Antibody edits against the putative initiator protein RepB

How can one antibody complement a surface that mixes exposed hydrocarbon, aromatic rings, charges of both signs and polar backbone? A site on the putative initiator RepB protein from Neisseriaceae poses this problem: covering nonpolar groups is favorable, but burying polar ones without partners is costly.

Target sequence: MEIEKRFTVYEIEQVAQLSSGYAMRLYEFFMQYFDKQTGKGWLEVSLVDLRFRFGLLPNEYARIGNFKTRVIDYSINEINKKTDLTATYEQRKNGRVITGFRFEFTRKQQQ

Starting antibody Fv: VH: QVQLVQSGAEVKKPGASVKVSCKASGYIFILSTMNWMRQAPGQGLEWMGWIIPRYGITKYADKFQGRVTFTLDTSISTAYMELSRLRSDDTAVYYCARARSLFEYFDYWGQGTLVTVSS VL: DVVMTQSPLSLPVTLGQPASISCRSSQSPHGIKVSTDLHWYLQKPGQSPQLLIYKVSNRASGVPDRFSGSGSGTDFTLKISRVEAEDVGVYYCMQSLIAPFTFGQGTKLEIK

A model of the two together, with the target as the first chain:
Amino acid sequence: MEIEKRFTVYEIEQVAQLSSGYAMRLYEFFMQYFDKQTGKGWLEVSLVDLRFRFGLLPNEYARIGNFKTRVIDYSINEINKKTDLTATYEQRKNGRVITGFRFEFTRKQQQ
Amino acid sequence: QVQLVQSGAEVKKPGASVKVSCKASGYIFILSTMNWMRQAPGQGLEWMGWIIPRYGITKYADKFQGRVTFTLDTSISTAYMELSRLRSDDTAVYYCARARSLFEYFDYWGQGTLVTVSS
Amino acid sequence: DVVMTQSPLSLPVTLGQPASISCRSSQSPHGIKVSTDLHWYLQKPGQSPQLLIYKVSNRASGVPDRFSGSGSGTDFTLKISRVEAEDVGVYYCMQSLIAPFTFGQGTKLEIK
Repeated sequence: MEIEKRFTVYEIEQVAQLSSGYAMRLYEFFMQYFDKQTGKGWLEVSLVDLRFRFGLLPNEYARIGNFKTRVIDYSINEINKKTDLTATYEQRKNGRVITGFRFEFTRKQQQ
Repeated sequence: QVQLVQSGAEVKKPGASVKVSCKASGYIFILSTMNWMRQAPGQGLEWMGWIIPRYGITKYADKFQGRVTFTLDTSISTAYMELSRLRSDDTAVYYCARARSLFEYFDYWGQGTLVTVSS
Repeated sequence: DVVMTQSPLSLPVTLGQPASISCRSSQSPHGIKVSTDLHWYLQKPGQSPQLLIYKVSNRASGVPDRFSGSGSGTDFTLKISRVEAEDVGVYYCMQSLIAPFTFGQGTKLEIK
């Protein structure tokens, strides 16, 4: 069982609040690049690599609009609502074709 | 030889609470998650939530939030499910089941505990 | 919630004949599909459920090779190549991608 090897107790508390396996996988991916000292991180990833990290078969969410809406936007919304992070992303393109994403994420400030 | 052994059947009146135990053996209790399901007579299965034994961290299905509590006694490898403010439609067989991680299948199940709620 | 729909709900079969059970997932309100997080359980008469197939196509330990699973996205199938008397019971699919985890209604397999 692998939960403890990848997370602190605090991070397990954050992940346990998520209702989506895609959101959990994305949060885990962000934590690999999160700088605990600054409370910030960023990640640039190709579309192909990101789909692989979600465990998607080639025919699953093959249309980019469905992938963005159903996998990425849903996961970001869950992370922003339910965890200590605020995350956004920008698309990377070659011409009009989306080739990747740049995510930026920061620890929420207390009010 | 993983085994999950649950406490015996219970008969309760509406408004009461019930606490079902699930004793685990044959694996390292704190390295898995414990899930709870129920099955009303003649009906299908319904997931109630999980608990992470190492940390006591819980997640409840929204339907049960506020009425159900999962707890542990790790010294005897036992998980507990307590359901309060019982009503007749809580009559069901309650199951515990083990999963390796949070969004995983359930590889071993307890034998079930019948809870009957009648006035 | 993701709704899991099984077909048929009642499945009478002759011993030694093949059987096939379909499971279809709804999309969540945001259009999320179950993908590979689909599992099958068998509940034999008077018993608790037991894991049969995990992650679409992987047989659990001790499950005979006459059981196979397939599918992707929202459409999944459990097949039994030759039904035996011990296969009688209720078969459930379950998705574990979106909480709450949800089960199909069950398919009751009976010998004719």

All structures here are models, and every effect on binding is predicted from them rather than measured. Numbering is sequential along each chain. Antibody residues are marked VH or VL; unmarked residues belong to the target. The parent is the best design so far.

1. Q: VH R54 forms a salt bridge with E4, VH Y55 rests against V9 and I12, and VH R100 grazes M1. What follows from VH R54Y, VH Y55W and VH R100M together? A: Predicted affinity is far lower, and no reliable pose emerges. Removing positive charges near the target's acidic N-terminal stretch may hurt, as may the larger ring at VH 55, but these effects cannot be separated.

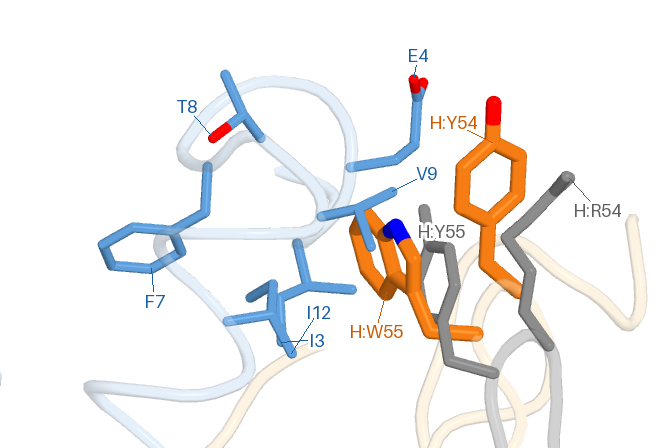
VH Y55W and VH R54Y near I3, E4, F7, V9 and I12, with old side chains gray, new ones orange and target residues blue. Here and below, any dashes link polar atoms that lie close in one sampled model; the text counts only contacts that most of the models share.

2. Q: VL S35, in CDR-L1, hydrogen-bonds to Y22. What does VL S35G do? A: Computed binding goes down sharply, and the antibody's placement becomes uncertain. Glycine removes the hydroxyl and probably loosens the loop; either could matter.

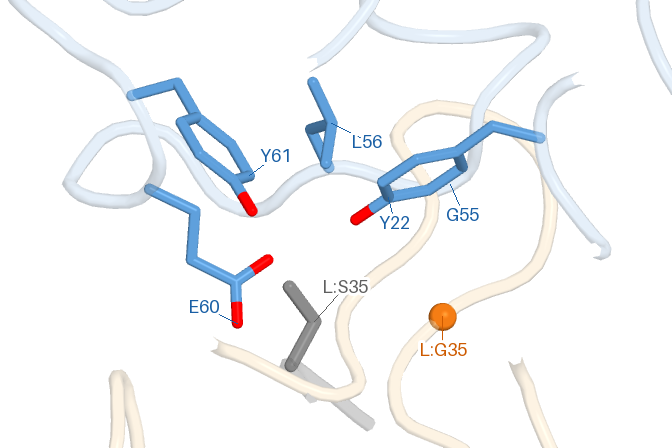
VL S35G, overlaid on the parent's pose, near Y22, G55, L56, E60 and Y61.

3. Q: VH R100, in CDR-H3, only brushes M1. How does VH R100N fare alone? A: It is far inferior by the score, with no dependable pose. So faint a contact does not explain the loss. Arginine may support the loop's shape or attract nearby target glutamates.

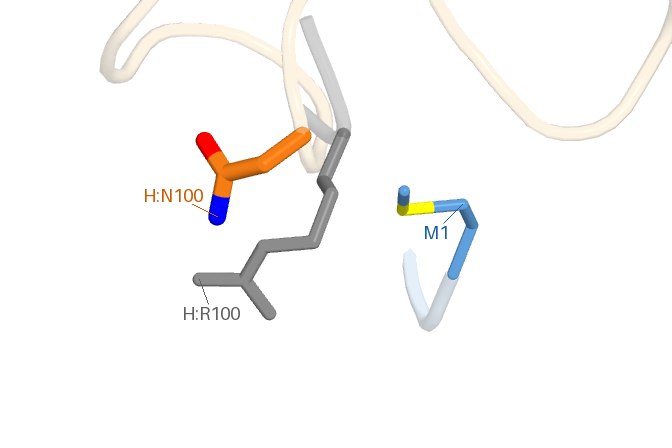
VH R100N, overlaid on the parent's pose, beside M1.

4. Q: VH S32 has no stable target contact, VL H30 lies against Y74 and makes a backbone hydrogen bond to R70, and VL D37 pairs with R25. What comes of VH S32M, VL H30Q and VL D37W? A: Predicted affinity is much lower, and the new contacts are unresolved. Replacing a salt-bridging carboxylate with a bulky indole is a plausible cause, though no edit is isolated.

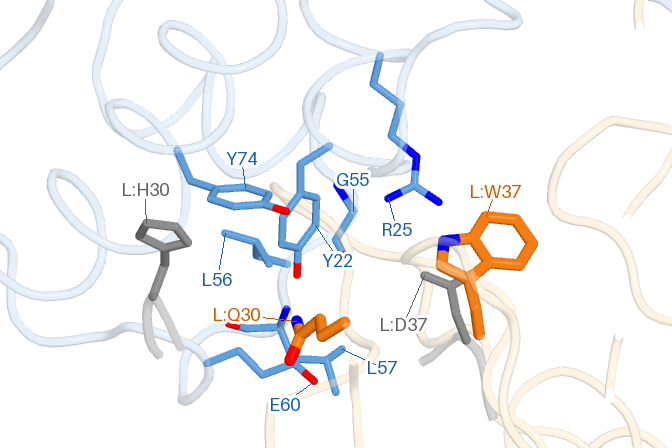
VL D37W and VL H30Q, overlaid on the parent's pose, near Y22, R25, L57 and Y74.

5. Q: VH Y55, in CDR-H2, covers V9 and I12. What happens when VH Y55F removes its hydroxyl? A: Computed binding is essentially unchanged, and the parent stays. Phenylalanine covers the same residues, while VH I52 gains contact with I12. The hydroxyl appears dispensable on this nonpolar patch.

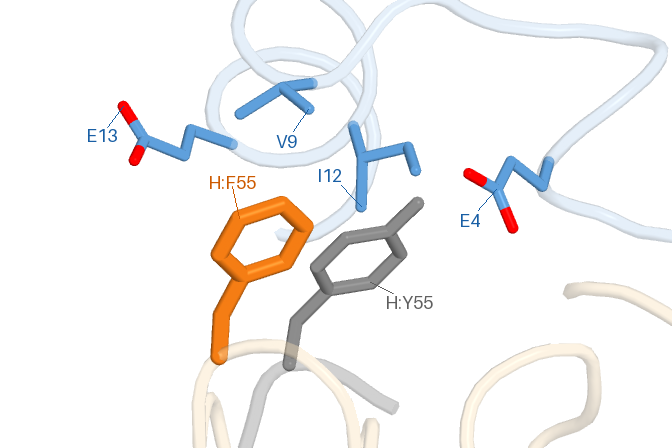
VH Y55F with E4, V9, I12 and E13.

6. Q: VL S35R puts a long, charged side chain in place of the serine bonded to Y22. What is the effect? A: This candidate is inferior by the score and has no trustworthy pose. Since glycine also loses, the position seems to suit a small polar side chain.

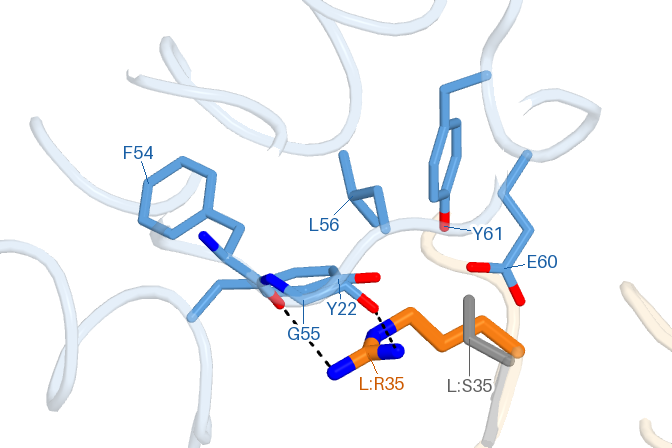
VL S35R with Y22, F54, G55, L56, E60 and Y61.

7. Q: VH I30 and VH L31, in CDR-H1, make no lasting target contact, while VH Y55 meets V9 and I12. How do VH I30T, VH L31S and VH Y55T perform together? A: Predicted affinity is far higher, and all three edits pass into the new parent. VH S31 lies against E2 and hydrogen-bonds to it, pairs backbone to backbone with I3, and makes a backbone hydrogen bond to E4. VH T30 grazes E4, and VH T55 retains I12. VH I52 gains I12, while VH R54 loses its E4 salt bridge but settles against V9 and I12. Smaller side chains may let both loops approach more closely, although this candidate cannot apportion the credit.

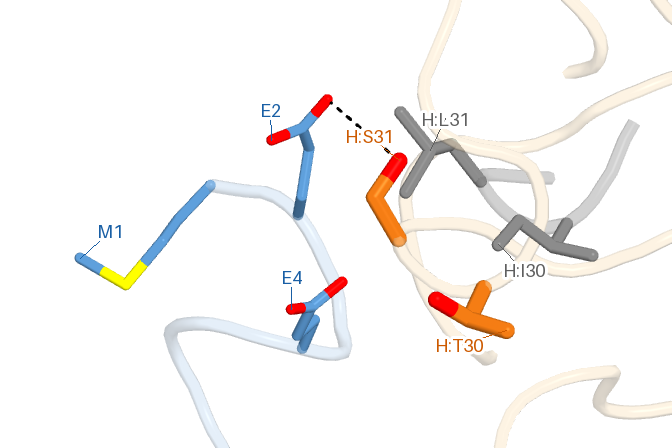
VH L31S and VH I30T with M1, E2 and E4.

8. Q: VH F103 covers S19, S20, G21 and M24. VL S35 now hydrogen-bonds to Y22 and E60, and VL L97 lies against G21 and Y22, bonding backbone to backbone with G21. What results from VH F103S, VL S35Q and VL L97V? A: Computed binding goes down steeply, leaving no credible pose. Shrinking the hydrophobic residues may open a gap around G21, and glutamine may fit poorly where serine sits.

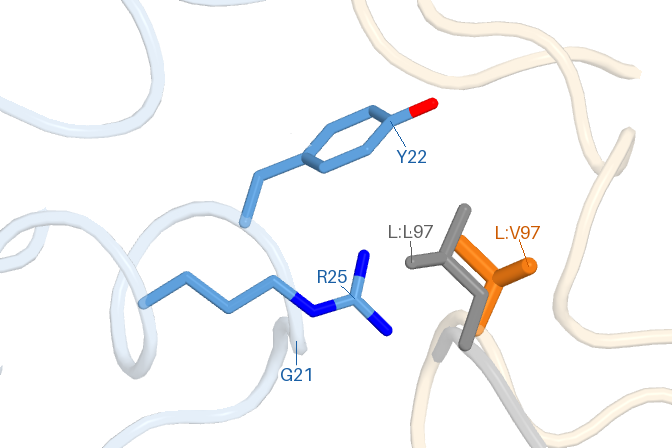
VL L97V, overlaid on the parent's pose, near G21, Y22 and R25.

9. Q: VH T55 rests on I12. What does VH T55F do in this parent? A: Predicted affinity is far lower. The ring reaches V9 and I12, but VH S31 loses its backbone hydrogen bond to E4, VH T33 leaves I3, and VH R54 leaves V9. A ring here probably obstructs the close fit of its neighbors. That agrees with candidate 5, where exchanging similar rings changes little.

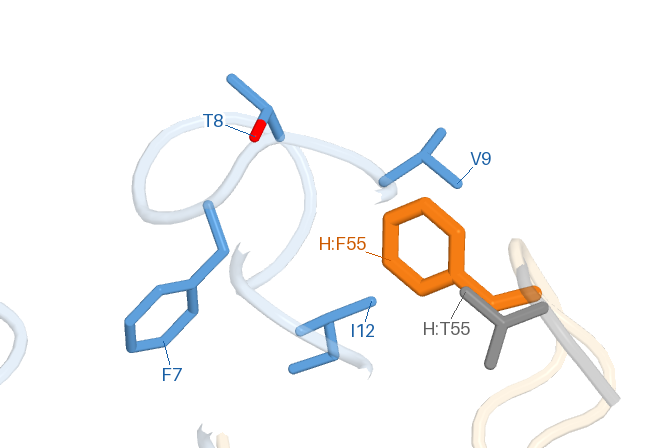
VH T55F with F7, T8, V9 and I12.

10. Q: VH T30 brushes E4, VH S31 bonds with E2, I3 and E4, and VL G31 grazes Y61 and R70. How do VH T30Y, VH S31L and VL G31I fare? A: The combination is inferior by the score. VH L31 touches E2 and E4 without serine's hydrogen bonds, while VH Y30 only skims E4 and VL I31 only skims R70. VH R100 gains a salt bridge with E2, but VH T33 loses I3, VH I57 loses I12, and VL H30 loses Y74. The missing hydrogen bonds are a likely contributor, though added bulk elsewhere could share the blame.

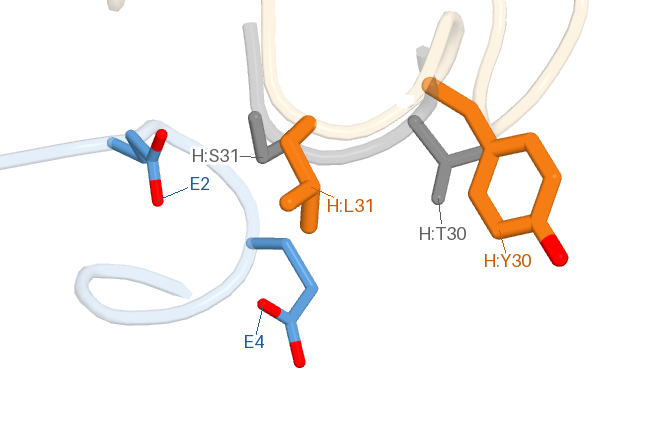
VH S31L and VH T30Y with E2 and E4.

11. Q: VL A99, in CDR-L3, shares a main-chain hydrogen bond with S19. What does VL A99V change? A: Computed binding goes up, and this candidate becomes the parent. Valine keeps the bond and adds packing against S19, probably filling space that alanine leaves open. VH R54 also gives up I12 and hydrogen-bonds to the backbone of E4 and F7, so the benefit may not be wholly local.

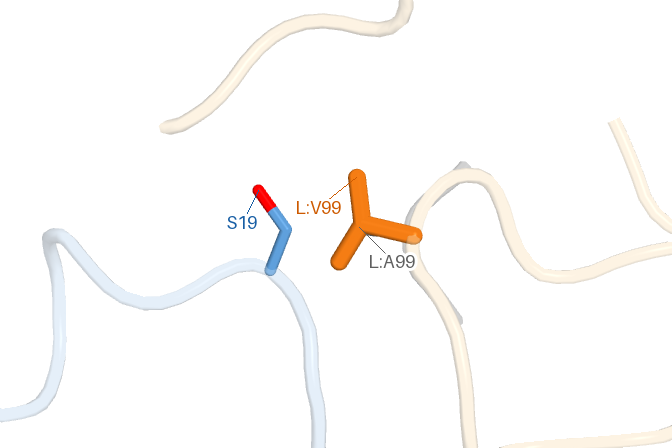
VL A99V beside S19.

12. Q: VH T30 skims E4, VH I52 contacts I3 and I12, and VH F103 spans S19 through G21 and M24. What follows from VH T30N, VH I52K and VH F103T? A: The candidate is far inferior by the score, and its placement is uncertain. Burying lysine among isoleucines could be costly, as could losing the phenyl ring; neither is tested alone.

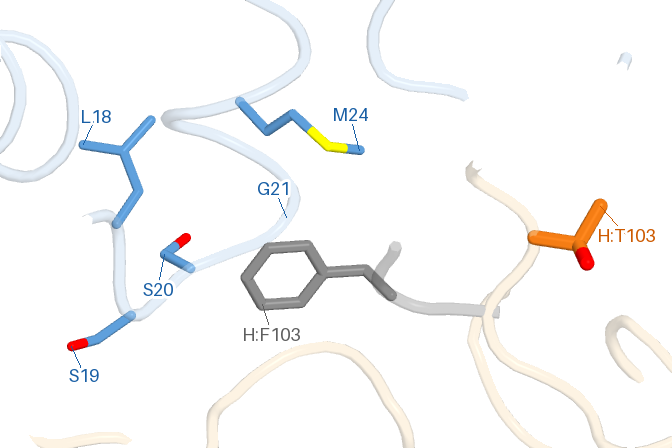
VH F103T, overlaid on the parent's pose, near L18, S19, S20, G21 and M24.

13. Q: VH F103 covers that same patch, VL G31 brushes Y61 and R70, and VL S35 now only grazes Y22, G55, L56 and E60. What do VH F103I, VL G31Y and VL S35R produce? A: Predicted affinity is much lower, with no reliable pose. Branched isoleucine may substitute poorly for a flat ring, but VL S35R is already unfavorable alone in candidate 6, and tyrosine may strain CDR-L1.

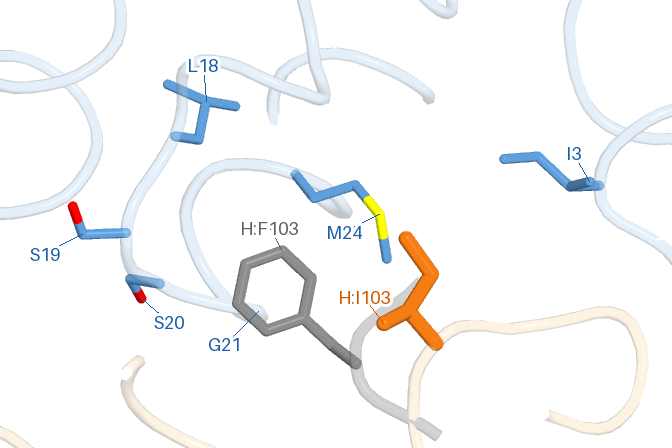
VH F103I, overlaid on the parent's pose, near I3, L18, S19, S20, G21 and M24.

14. Q: VL L97 sits against G21 and Y22, with a main-chain hydrogen bond to G21. How does VL L97Y compare? A: Computed binding goes down. Tyrosine keeps the bond and the Y22 contact but loses the packing against G21. VL I98 leaves S20, and VH R54 loses its bonds to the E4 and F7 backbone, although VH T30 gains a hydrogen bond to E4. The ring is probably too large to seat as leucine does.

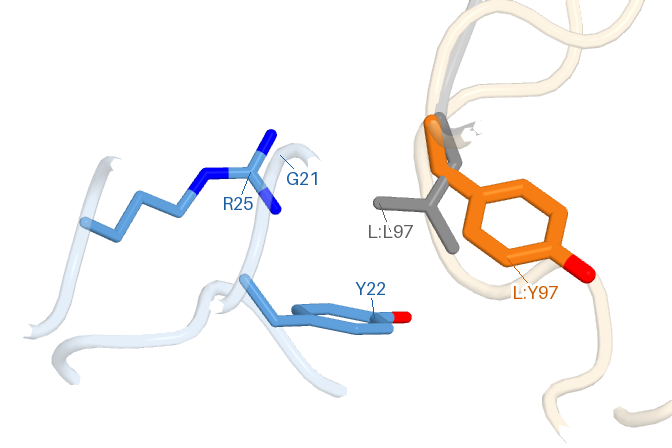
VL L97Y with G21, Y22 and R25.

The best design overall is candidate 11, carrying VH I30T, VH L31S, VH Y55T and VL A99V. Its predicted affinity is far higher than the starting antibody's, and its interface is modelled with confidence.

Final sequence: VH: QVQLVQSGAEVKKPGASVKVSCKASGYIFTSSTMNWMRQAPGQGLEWMGWIIPRTGITKYADKFQGRVTFTLDTSISTAYMELSRLRSDDTAVYYCARARSLFEYFDYWGQGTLVTVSS VL: DVVMTQSPLSLPVTLGQPASISCRSSQSPHGIKVSTDLHWYLQKPGQSPQLLIYKVSNRASGVPDRFSGSGSGTDFTLKISRVEAEDVGVYYCMQSLIVPFTFGQGTKLEIK

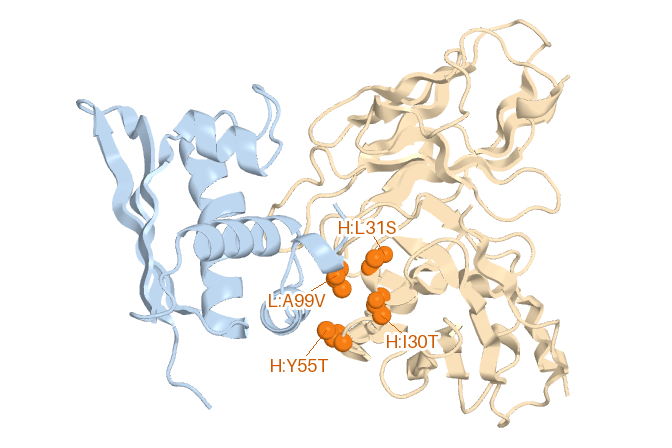
The whole final complex, with the target pale blue, the antibody pale orange and side chains that differ from the start as orange spheres.

Near the target's N-terminus, the predictions favor compact residues: serine at VH 31, bonded along the backbone, and threonine rather than a ring at VH 55. VH I52, VH I57 and VH L102 supply nonpolar cover around I3, I12 and M24. From S19 to Y22, the favored fit combines packing with main-chain hydrogen bonds, using leucine at VL 97 and valine at VL 99. The ring of VH F103 also appears valuable, although it is only ever replaced alongside other edits. VL H30 and VL I32 cover Y74, while VL D37 and VH E104 offer carboxylates to R25 and R6.

The predictions also favor keeping arginine at VH 100 and serine at VL 35, even where their contacts look slight. They disfavor aromatic bulk at VH 55 and VL 97 and, less certainly, leucine at VH 31, a charge at VH 52 and loss of the acid at VL 37.